The target is a YdhG-like domain-containing protein from Lactobacillales.

Target sequence: MEMIKITDYLAQVAPEHQALMEELYHYLQSLMPVGVTETISYQMPAFYLGKPVVYFAAAKKHWGLYPTPGPIAHFAEELAKYPTSKGAIRFSYTEPLPKELLAKIVSYRLTEIKAAN

Starting nanobody, numbered sequentially along the chain: QVQLQESGGGLVQAGDSLRLSCAASGRTSIIYAMGWFRQAPGKEREFVAASGMDTYYADSVKGRFTISRNNAKNTVYLQMNSLKPEDTAVYYCVAASDPGFDDQVRESDFDYWGQGTQVTVSS

Predicted complex (target, then binder):
């Protein structure tokens, strides 16, 4: 039986990071409207609404959020204190989840997806 | 924690094909991208190809080399067609625990490195 659910992914996260990654998963899930589906894509947890809403991953030294490039460009000033690339934002395992920022990013991405339809 | 084992290198003639394989073992659940670098004698290591959220190739191999992955086996492949003497190098398998690459793939993007496999292309 292969891992196809986000909860299967979370069970394989390093034990010292599991609590934070479970908190992240449940929080992101709470931000999603009806119709969003969950899957594993690129070996990462992913939320989809016809298009990718956001991915996340437990990397070795940090966890990451992958909301596509649009939100990262839009929130560049608020993201200045985080290491970023065009499609990725890196967060420390030792800090609490930045819940207000995560909500803004997800909300913006959902607006992008609606506008493209 | 993660071990990478290359195979498939060897001696071939210009114009031949080779297929390199690299299997990852250990804590493979944190591997989100795999790829290849190479180093010819007396030269710096250079990027060849990587497969993560997208696929990247060095200009010098584009159209001749194809990277592919079998995620169930934690294995990456490099199909090398139309080989040239300039492709002679030790080929290193690499793996990353961060799937987020910029347009430029750098050595620092990869946390794990194999021991390398020799490819020699004679004219």
């Amino acid at each position: 039986m292969e891992m196809i659910k986000i909860t299967d992914y979370l069970a394989q996260v390093a034990p010292e990071h599991q609590a934070l990654m479970e908190e992240l998963y449940h929080y992101l899930q709470s931000l999603m409207p009806v119709g969003v589906t969950e899957t594993i894509s690129y070996q990462m947890p992913a939320f989809y609404l016809g298009k990718p809403v956001v991915y996340f991953a437990a990397a070795k030294k940090h966890w990451g959020l992958y909301p596509t490039p649009g939100p990262i460009a839009h929130f560049a000033e608020e993201l200045a204190k985080y290491p970023t690339s065009k499609g990725a934002i890196r967060f420390s395992y030792t800090e609490p989840l930045p819940k207000e920022l995560l909500a803004k990013i997800v909300s913006y991405r959902l607006t992008e997806i609606k506008a493209a339809n | 924690q993660v071990q990478l084992q290359e195979s498939g290198g060897g001696l071939v003639q210009a114009g031949d094909s080779l297929r390199l394989s690299c299997a990852a073992s250990g804590r493979t659940s944190i591997i989100y991208a795999m790829g290849w670098f190479r180093q010819a004698p007396g030269k710096e290591r250079e990027f060849v190809a990587a497969s993560g959220m997208d696929t990247y190739y060095a200009d010098s191999v584009k159209g001749r080399f194809t990277i592919s992955r079998n995620n169930a086996k934690n294995t990456v492949y490099l199909q090398m067609n139309s080989l040239k003497p300039e492709d002679t190098a030790v080929y290193y398998c690499v793996a990353a625990s961060d799937p987020g690459f910029d347009d430029q793939v750098r050595e620092s993007d990869f946390d794990y490195w194999g021991q390398g496999t020799q490819v020699t292309v004679s004219s």

Every structure and binding outcome here is a prediction from computed models of the complex, and none has been measured.

## Round 1: position 53

Substituting M to L at position 53 of the binder probably impairs binding. In the starting design, our reference for now, this CDR2 methionine lies against the target's Y42, M44, Y55 and Y66. With leucine, the model finds no reliable pose. Both side chains are hydrophobic, so the difference may be shape: a slender, flexible methionine can fit among aromatic rings where a branched leucine might not.

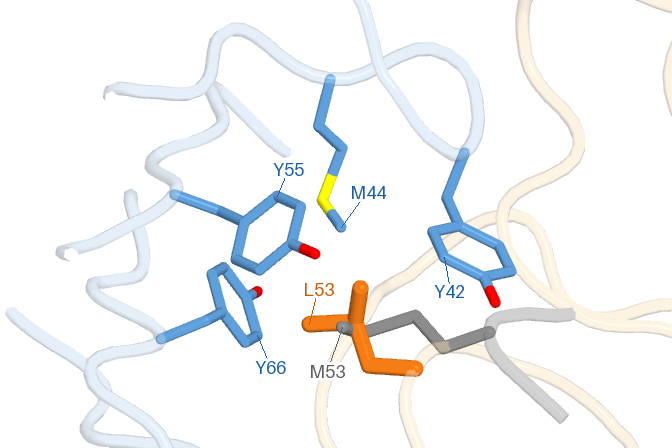
M to L at binder position 53 beside target Y42, M44, Y55 and Y66, with the old side chain gray, the new one orange and target residues blue. These views use one predicted model apiece and draw its polar contacts as dashes; the text goes by what most predictions agree on, which may be fewer bonds.

## Round 2: positions 29 and 102

Now, when it comes to S to R at position 29 with D to T at position 102, predicted binding gets much worse. The binder's S29, in CDR1, only grazes target Q12, and its D102, in CDR3, only brushes target S85 and K86. The variant has no dependable placement. Together the substitutions make the binder more positive, but such faint contacts don't explain the loss.

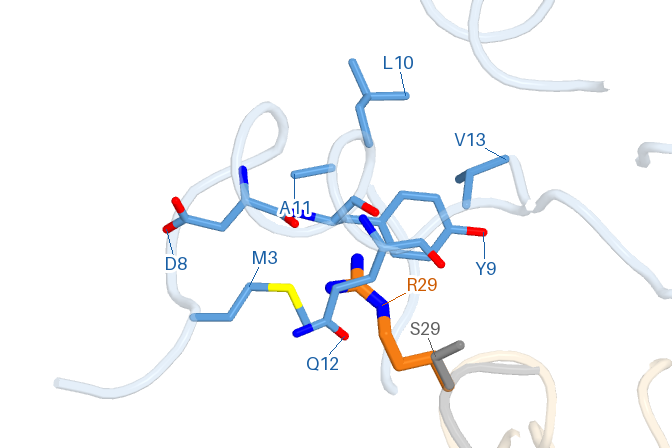
S to R at position 29, laid onto the earlier pose, near target Y9, A11, Q12 and V13.

## Round 3: positions 29 and 53

The change is S to L at position 29 with M to L at position 53, and the predicted hold on the target is looser. The methionine's fit against the target's aromatic patch is again given up, and the pose is uncertain. Leucine at 53 was already unfavorable alone, so all we learn about leucine at 29 is that it brings no rescue.

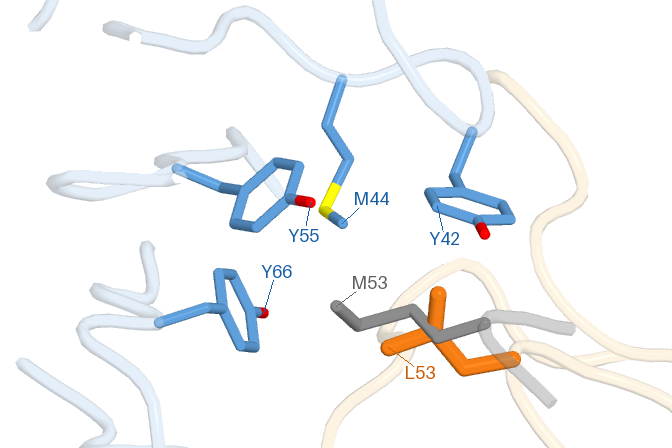
M to L at position 53, with target Y42, M44, Y55 and Y66.

## Round 4: positions 99 and 100

One would expect the variant with P to R at position 99 and G to A at position 100 to bind far more weakly than the reference. In CDR3, P99 rests on target M44 and Y66, while G100 skims target Y66, S85, A88 and R90. No convincing complex remains. Arginine brings a long, charged chain to a largely nonpolar spot, and alanine restricts the backbone more than glycine. Either could be responsible.

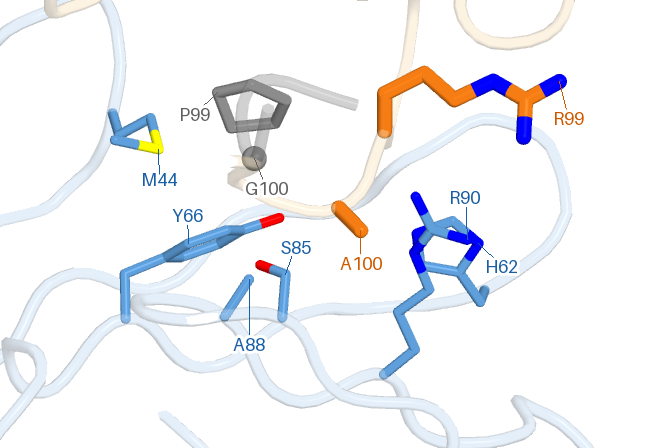
P to R at 99 and G to A at 100, laid onto the earlier pose, with target M44, H62, Y66 and R90.

## Round 5: positions 54, 56 and 103

Combining D to H at position 54, Y to D at position 56 and D to P at position 103 probably impairs binding severely. None of the original residues, in the binder's CDR2 and CDR3, touches the target consistently, yet the variant cannot be placed with confidence. The contacts offer no explanation, and we keep the starting design.

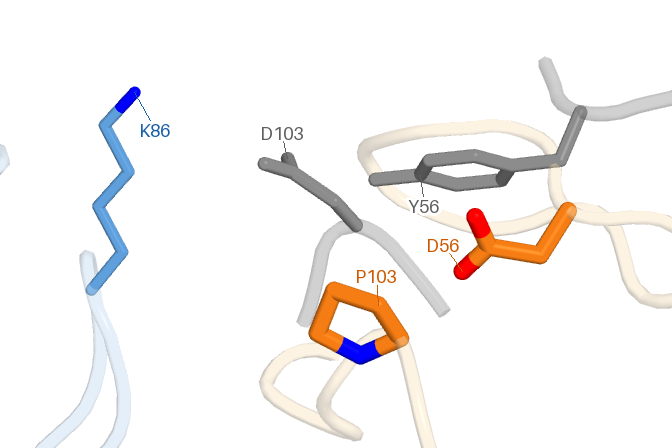
D to P at 103 and Y to D at 56, with target K86.

## Round 6: position 29

Now, with S to P at position 29, predicted binding gets much better. The serine scarcely reached target Q12, and the proline has no lasting contact of its own. The gains are next door: binder I30 now packs against target Y9 and Q12, and binder Y32 against target A58, although framework R69 loses its hydrogen bond to target Q43. Proline restricts the backbone, so it plausibly holds CDR1 in a shape that presents its neighbors well. This becomes the reference.

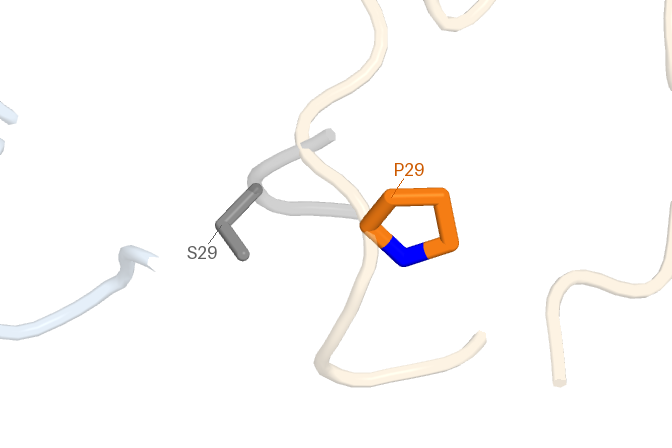
S to P at position 29, with the old binder laid onto the new pose and no target residue close enough to draw.

## Round 7: positions 32, 97 and 99

Here the change is Y to V at position 32, S to W at position 97 and P to F at position 99, and the modeled hold is far looser. The CDR1 tyrosine packs against target Y9, Q43, M44, A57 and A58, and hydrogen-bonds to Y9 and the A58 backbone. Valine cannot reach as far. Meanwhile, bulky rings replace S97, beside target A58, A59 and K60, and P99, on target M44, A57 and Y66. The model settles on no pose, and we cannot separate the causes.

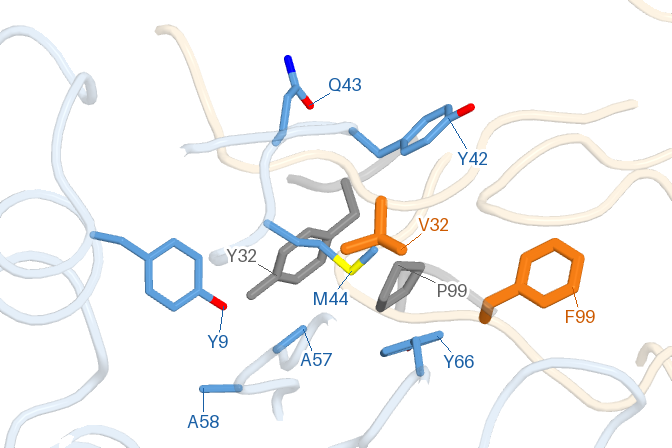
Y to V at 32 and P to F at 99, with target Y9, Q43, M44, A57 and Y66.

## Round 8: positions 32 and 97

One would expect Y to D at position 32 with S to R at position 97 to bind much more weakly than the reference. Again, no trustworthy pose emerges. Aspartate puts a charge where the binder's aromatic ring meets target M44 and A57, and arginine brings a positive charge near target K60. Both are plausible liabilities.

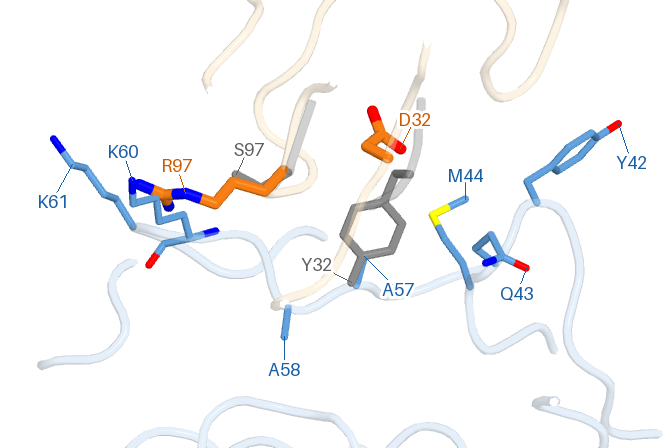
Y to D at 32 and S to R at 97, laid onto the earlier pose, with target Q43, M44, A58 and K60.

## Round 9: positions 32 and 53

Y to S at position 32, together with M to Y at position 53, probably weakens binding greatly, and the pose is left unresolved. Serine keeps a hydroxyl but lacks the ring that would carry it toward target Y9 and A58. At 53, a rigid ring replaces the flexible chain lying on target Y42, M44 and Y55. We may be opening a gap in one place and crowding another.

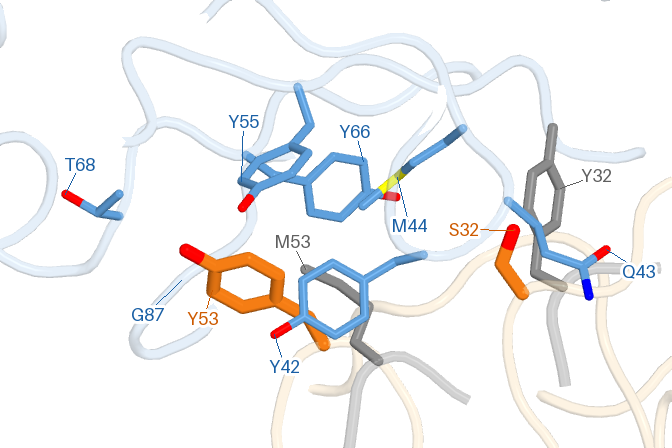
Y to S at 32 and M to Y at 53, with target Y42, Q43, M44 and Y55.

## Round 10: positions 56, 101 and 110

When it comes to Y to N at position 56, F to Y at position 101 and F to Y at position 110, predicted binding stays about where it was. Binder positions 56 and 110 have no regular target contact before or after. Unlike the phenylalanine, Y101 in CDR3 packs against target S85 and R90 and hydrogen-bonds to R90, but binder D98 stops packing on target H62. Gain and loss may cancel, and the reference is unchanged.

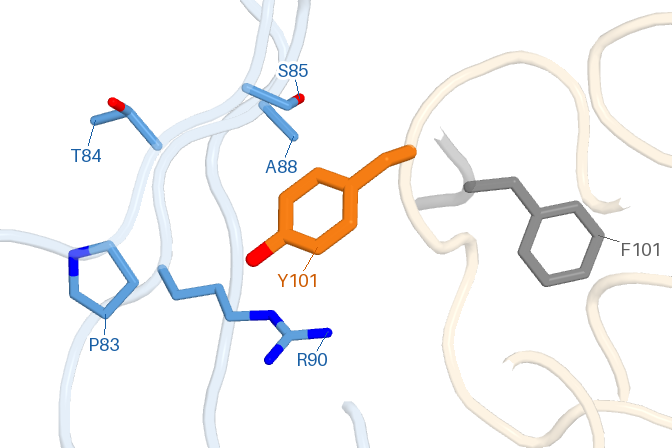
F to Y at position 101, with target S85, A88 and R90.

## Round 11: position 99

The change is P to L at position 99, and the predicted grip is much looser. Proline's compact ring sits on target M44, A57 and Y66, whereas leucine yields no credible pose. Hydrophobicity alone is apparently not enough. Like the arginine and phenylalanine tried earlier, leucine is larger and releases proline's constraint on the CDR3 backbone.

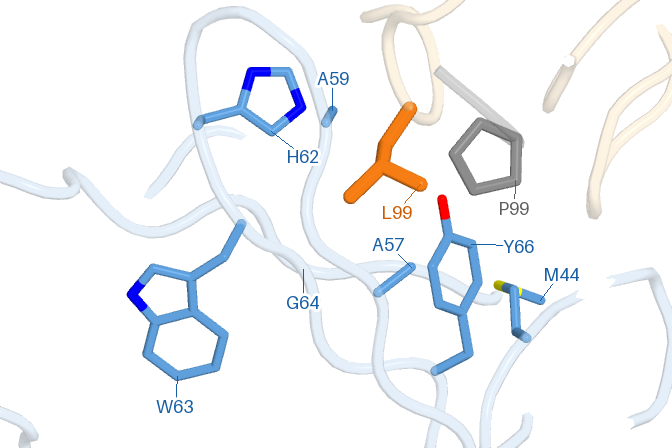
P to L at position 99, with target M44, A57, H62 and Y66.

## Round 12: position 32

One would expect the variant with Y to F at position 32 to bind far less tightly than the reference. Only the hydroxyl is removed, yet the model can no longer place the binder reliably. That suggests the hydrogen bonds to target Y9 and the A58 backbone help fix the ring in place, and that packing alone cannot replace them.

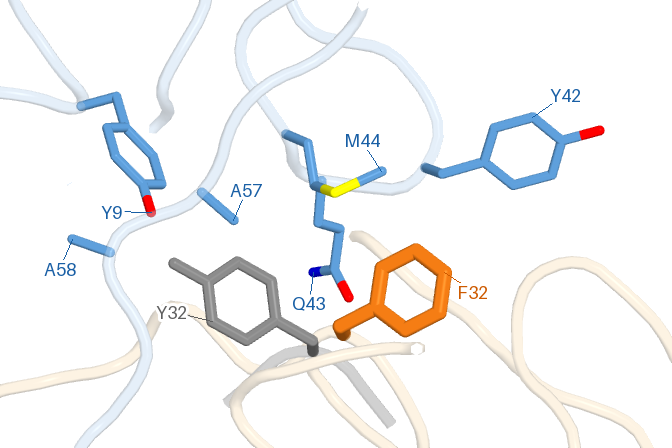
Y to F at position 32, with target Y9, Q43, M44, A57 and A58.

## Round 13: positions 30, 32 and 100

I to L at position 30, Y to Q at position 32 and G to S at position 100 together probably damage binding badly. The binder's I30 packs against target Y9, Q12 and V13, and its G100 lightly meets target Y66 and R90. The variant finds no stable placement. Glutamine can hydrogen-bond but lacks tyrosine's broad face, which could be explanation enough, so the other substitutions remain hard to judge.

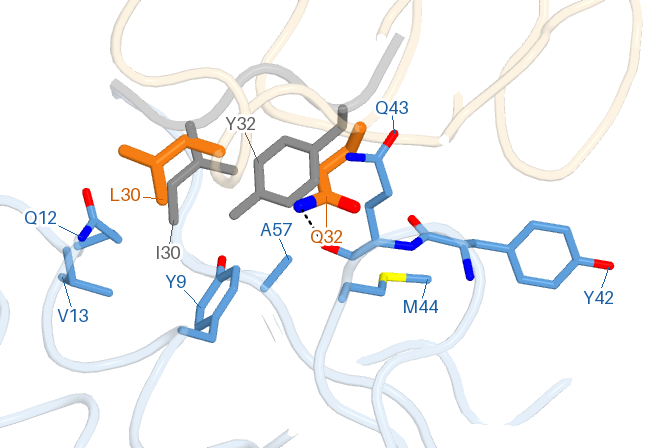
Y to Q at 32 and I to L at 30, with target Y9, Q12, V13, Q43 and M44.

## Round 14: positions 28 and 101

Now, for T to Y at position 28 with F to Y at position 101, predicted binding gets better. In CDR1, threonine only grazed target Q12 and A14, but tyrosine spreads across Q12, V13, A14 and P15. Binder Y101 also gains packing on target G87. The broad ring at 28 is an appealing explanation, since Y101 appeared in round 10 without a net gain, but neither is tested alone. Both enter the reference.

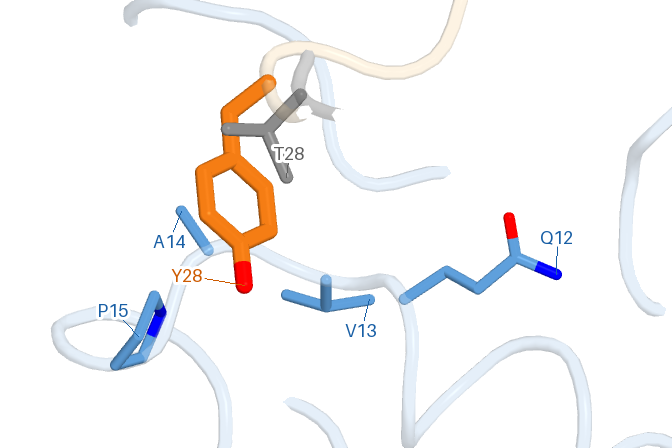
T to Y at position 28, with target Q12, V13, A14 and P15.

## Round 15: positions 54, 56 and 103

The change is D to H at position 54, Y to N at position 56 and D to P at position 103, and the predicted hold is tighter. None engages the target steadily before or after, and binder D98 even loses its hydrogen bond to target H62. Any benefit is presumably indirect, through loop shape or reduced negative charge. Round 5 had aspartate at 56, but also a different parent, so that residue need not explain the contrast. We carry all three forward.

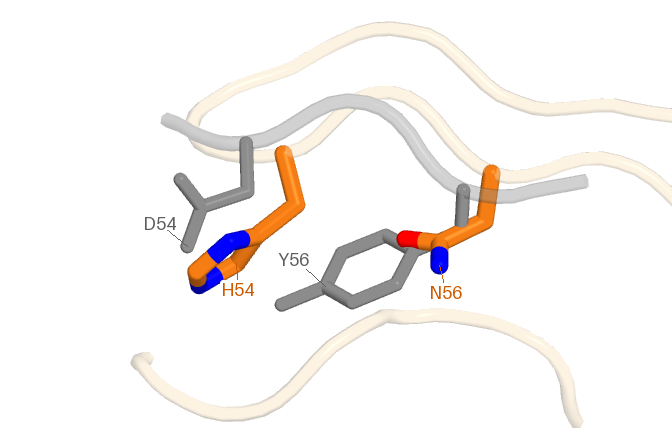
D to H at 54 and Y to N at 56, with no target residue close enough to draw.

## Round 16: positions 30 and 101

One would expect I to F at position 30 with Y to I at position 101 to bind much more weakly than the reference. Phenylalanine keeps target Y9 and Q12 but trades V13 for M3, while isoleucine gives up the tyrosine's packing on target K86 and G87. Binder D98 regains its bond to target H62. However, binder Y28 slips off target P15, and hydrogen bonds vanish from binder N71 to target Q43 and between the backbones of binder S97 and target K60. Such scattered losses suggest a shifted fit.

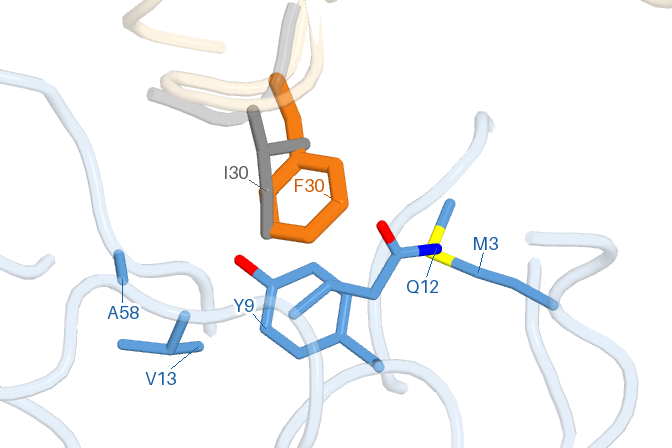
I to F at position 30, with target M3, Y9, Q12 and V13.

## Round 17: positions 28 and 112

Y to H at position 28, with Y to W at position 112, probably impairs binding substantially. Histidine keeps target Q12, V13 and A14 and bonds to the Q12 backbone, but the smaller ring misses P15. In CDR3, tryptophan loses the hydrogen bond that Y112 made to target K60. Binder S97 also loses its backbone bond to K60, while binder D98 swaps packing on target H62 for a hydrogen bond. The new polar contacts apparently do not compensate.

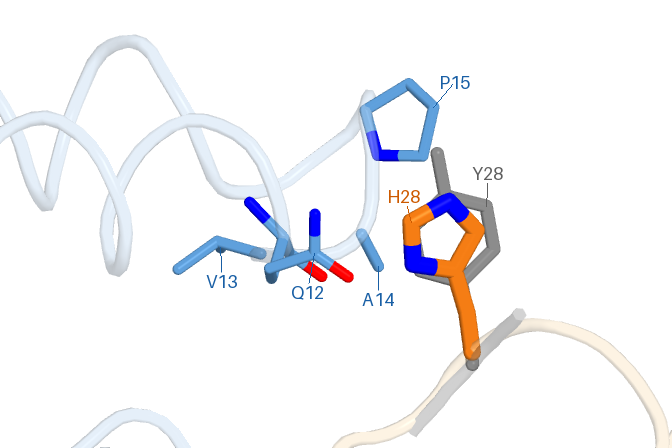
Y to H at position 28, with target Q12, V13, A14 and P15.

## Round 18: positions 31, 97 and 98

When it comes to I to Q at position 31, S to Y at position 97 and D to G at position 98, predicted binding gets far worse, with no secure pose. Binder I31 hardly meets target Q43, but glycine removes D98's salt bridge to target R90 and its packing on A59 and H62. Tyrosine may also crowd the spot where the S97 backbone pairs with target K60. These CDR3 substitutions are the likelier causes, though neither is isolated.

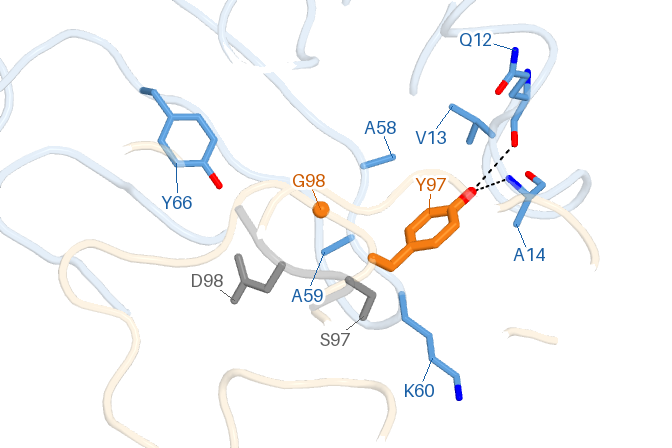
S to Y at 97 and D to G at 98, with target A58, A59, K60 and Y66.

## Round 19: position 32

The change is Y to L at position 32, and the computed hold is much looser. Leucine still packs against target Q43 and M44, but loses Y9, A57 and A58, hydrogen bonds included. Binder M53 gains target Y55. Binder S97 picks up target A59 and trades its backbone pairing with K60 for another bond to that backbone, while binder D98 comes away from target A59 and H62. Leucine seems to fill only part of the tyrosine's site.

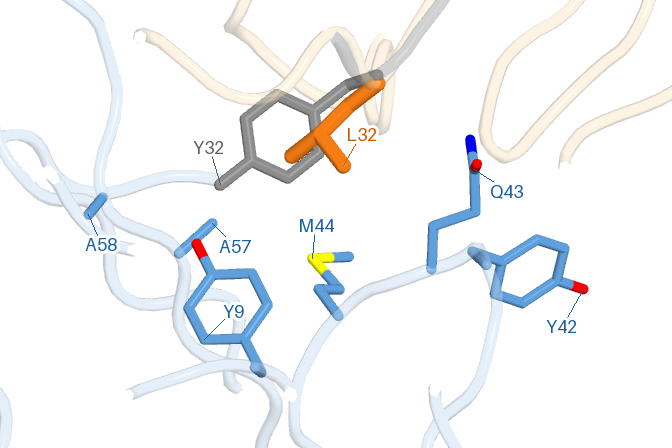
Y to L at position 32, with target Y9, Q43, M44, A57 and A58.

## What the target asks of a binder

The best design is the reference from round 15, carrying Y28, P29, H54, N56, Y101 and P103. It has a confidently modeled interface and is predicted to bind far better than the start.

Final sequence: QVQLQESGGGLVQAGDSLRLSCAASGRYPIIYAMGWFRQAPGKEREFVAASGMHTNYADSVKGRFTISRNNAKNTVYLQMNSLKPEDTAVYYCVAASDPGYDPQVRESDFDYWGQGTQVTVSS

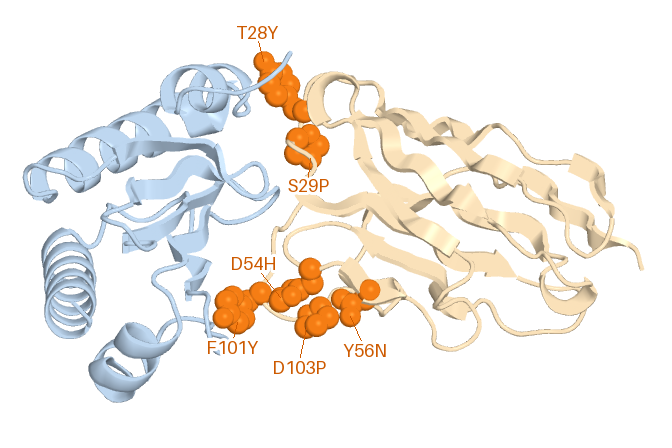
The whole final complex, with the target pale blue, the binder pale orange and side chains that differ from the start as orange spheres.

Above all, the predictions favor tyrosine at binder position 32, with its ring against target Q43, M44 and A57 and hydrogen bonds to Y9 and the A58 backbone. Around it, they favor a broad aromatic at 28 reaching target P15, isoleucine at 30 on target Y9, Q12 and V13, and proline at 29, which probably shapes the loop and finally rests against target K60.

In CDR2, they favor flexible methionine at 53, on target Y42 and M44. In CDR3, they favor compact proline at 99, on target M44, A57 and Y66. With less certainty, because these were changed only in combinations, they support small residues at 97 and 100, aspartate at 98 facing target R90, tyrosine at 101 on target K86 and G87, and tyrosine at 112 bonding to target K60. The binder's framework contributes too, with N71 on target Q43 and A72 on target E2, while H54, N56 and P103 are favored as a set for reasons the contacts don't reveal.

The predictions argue against bulk or positive charge at 97 and 99, and against seemingly conservative swaps in the core of the interface: phenylalanine for Y32, or leucine for Y32, M53 or P99.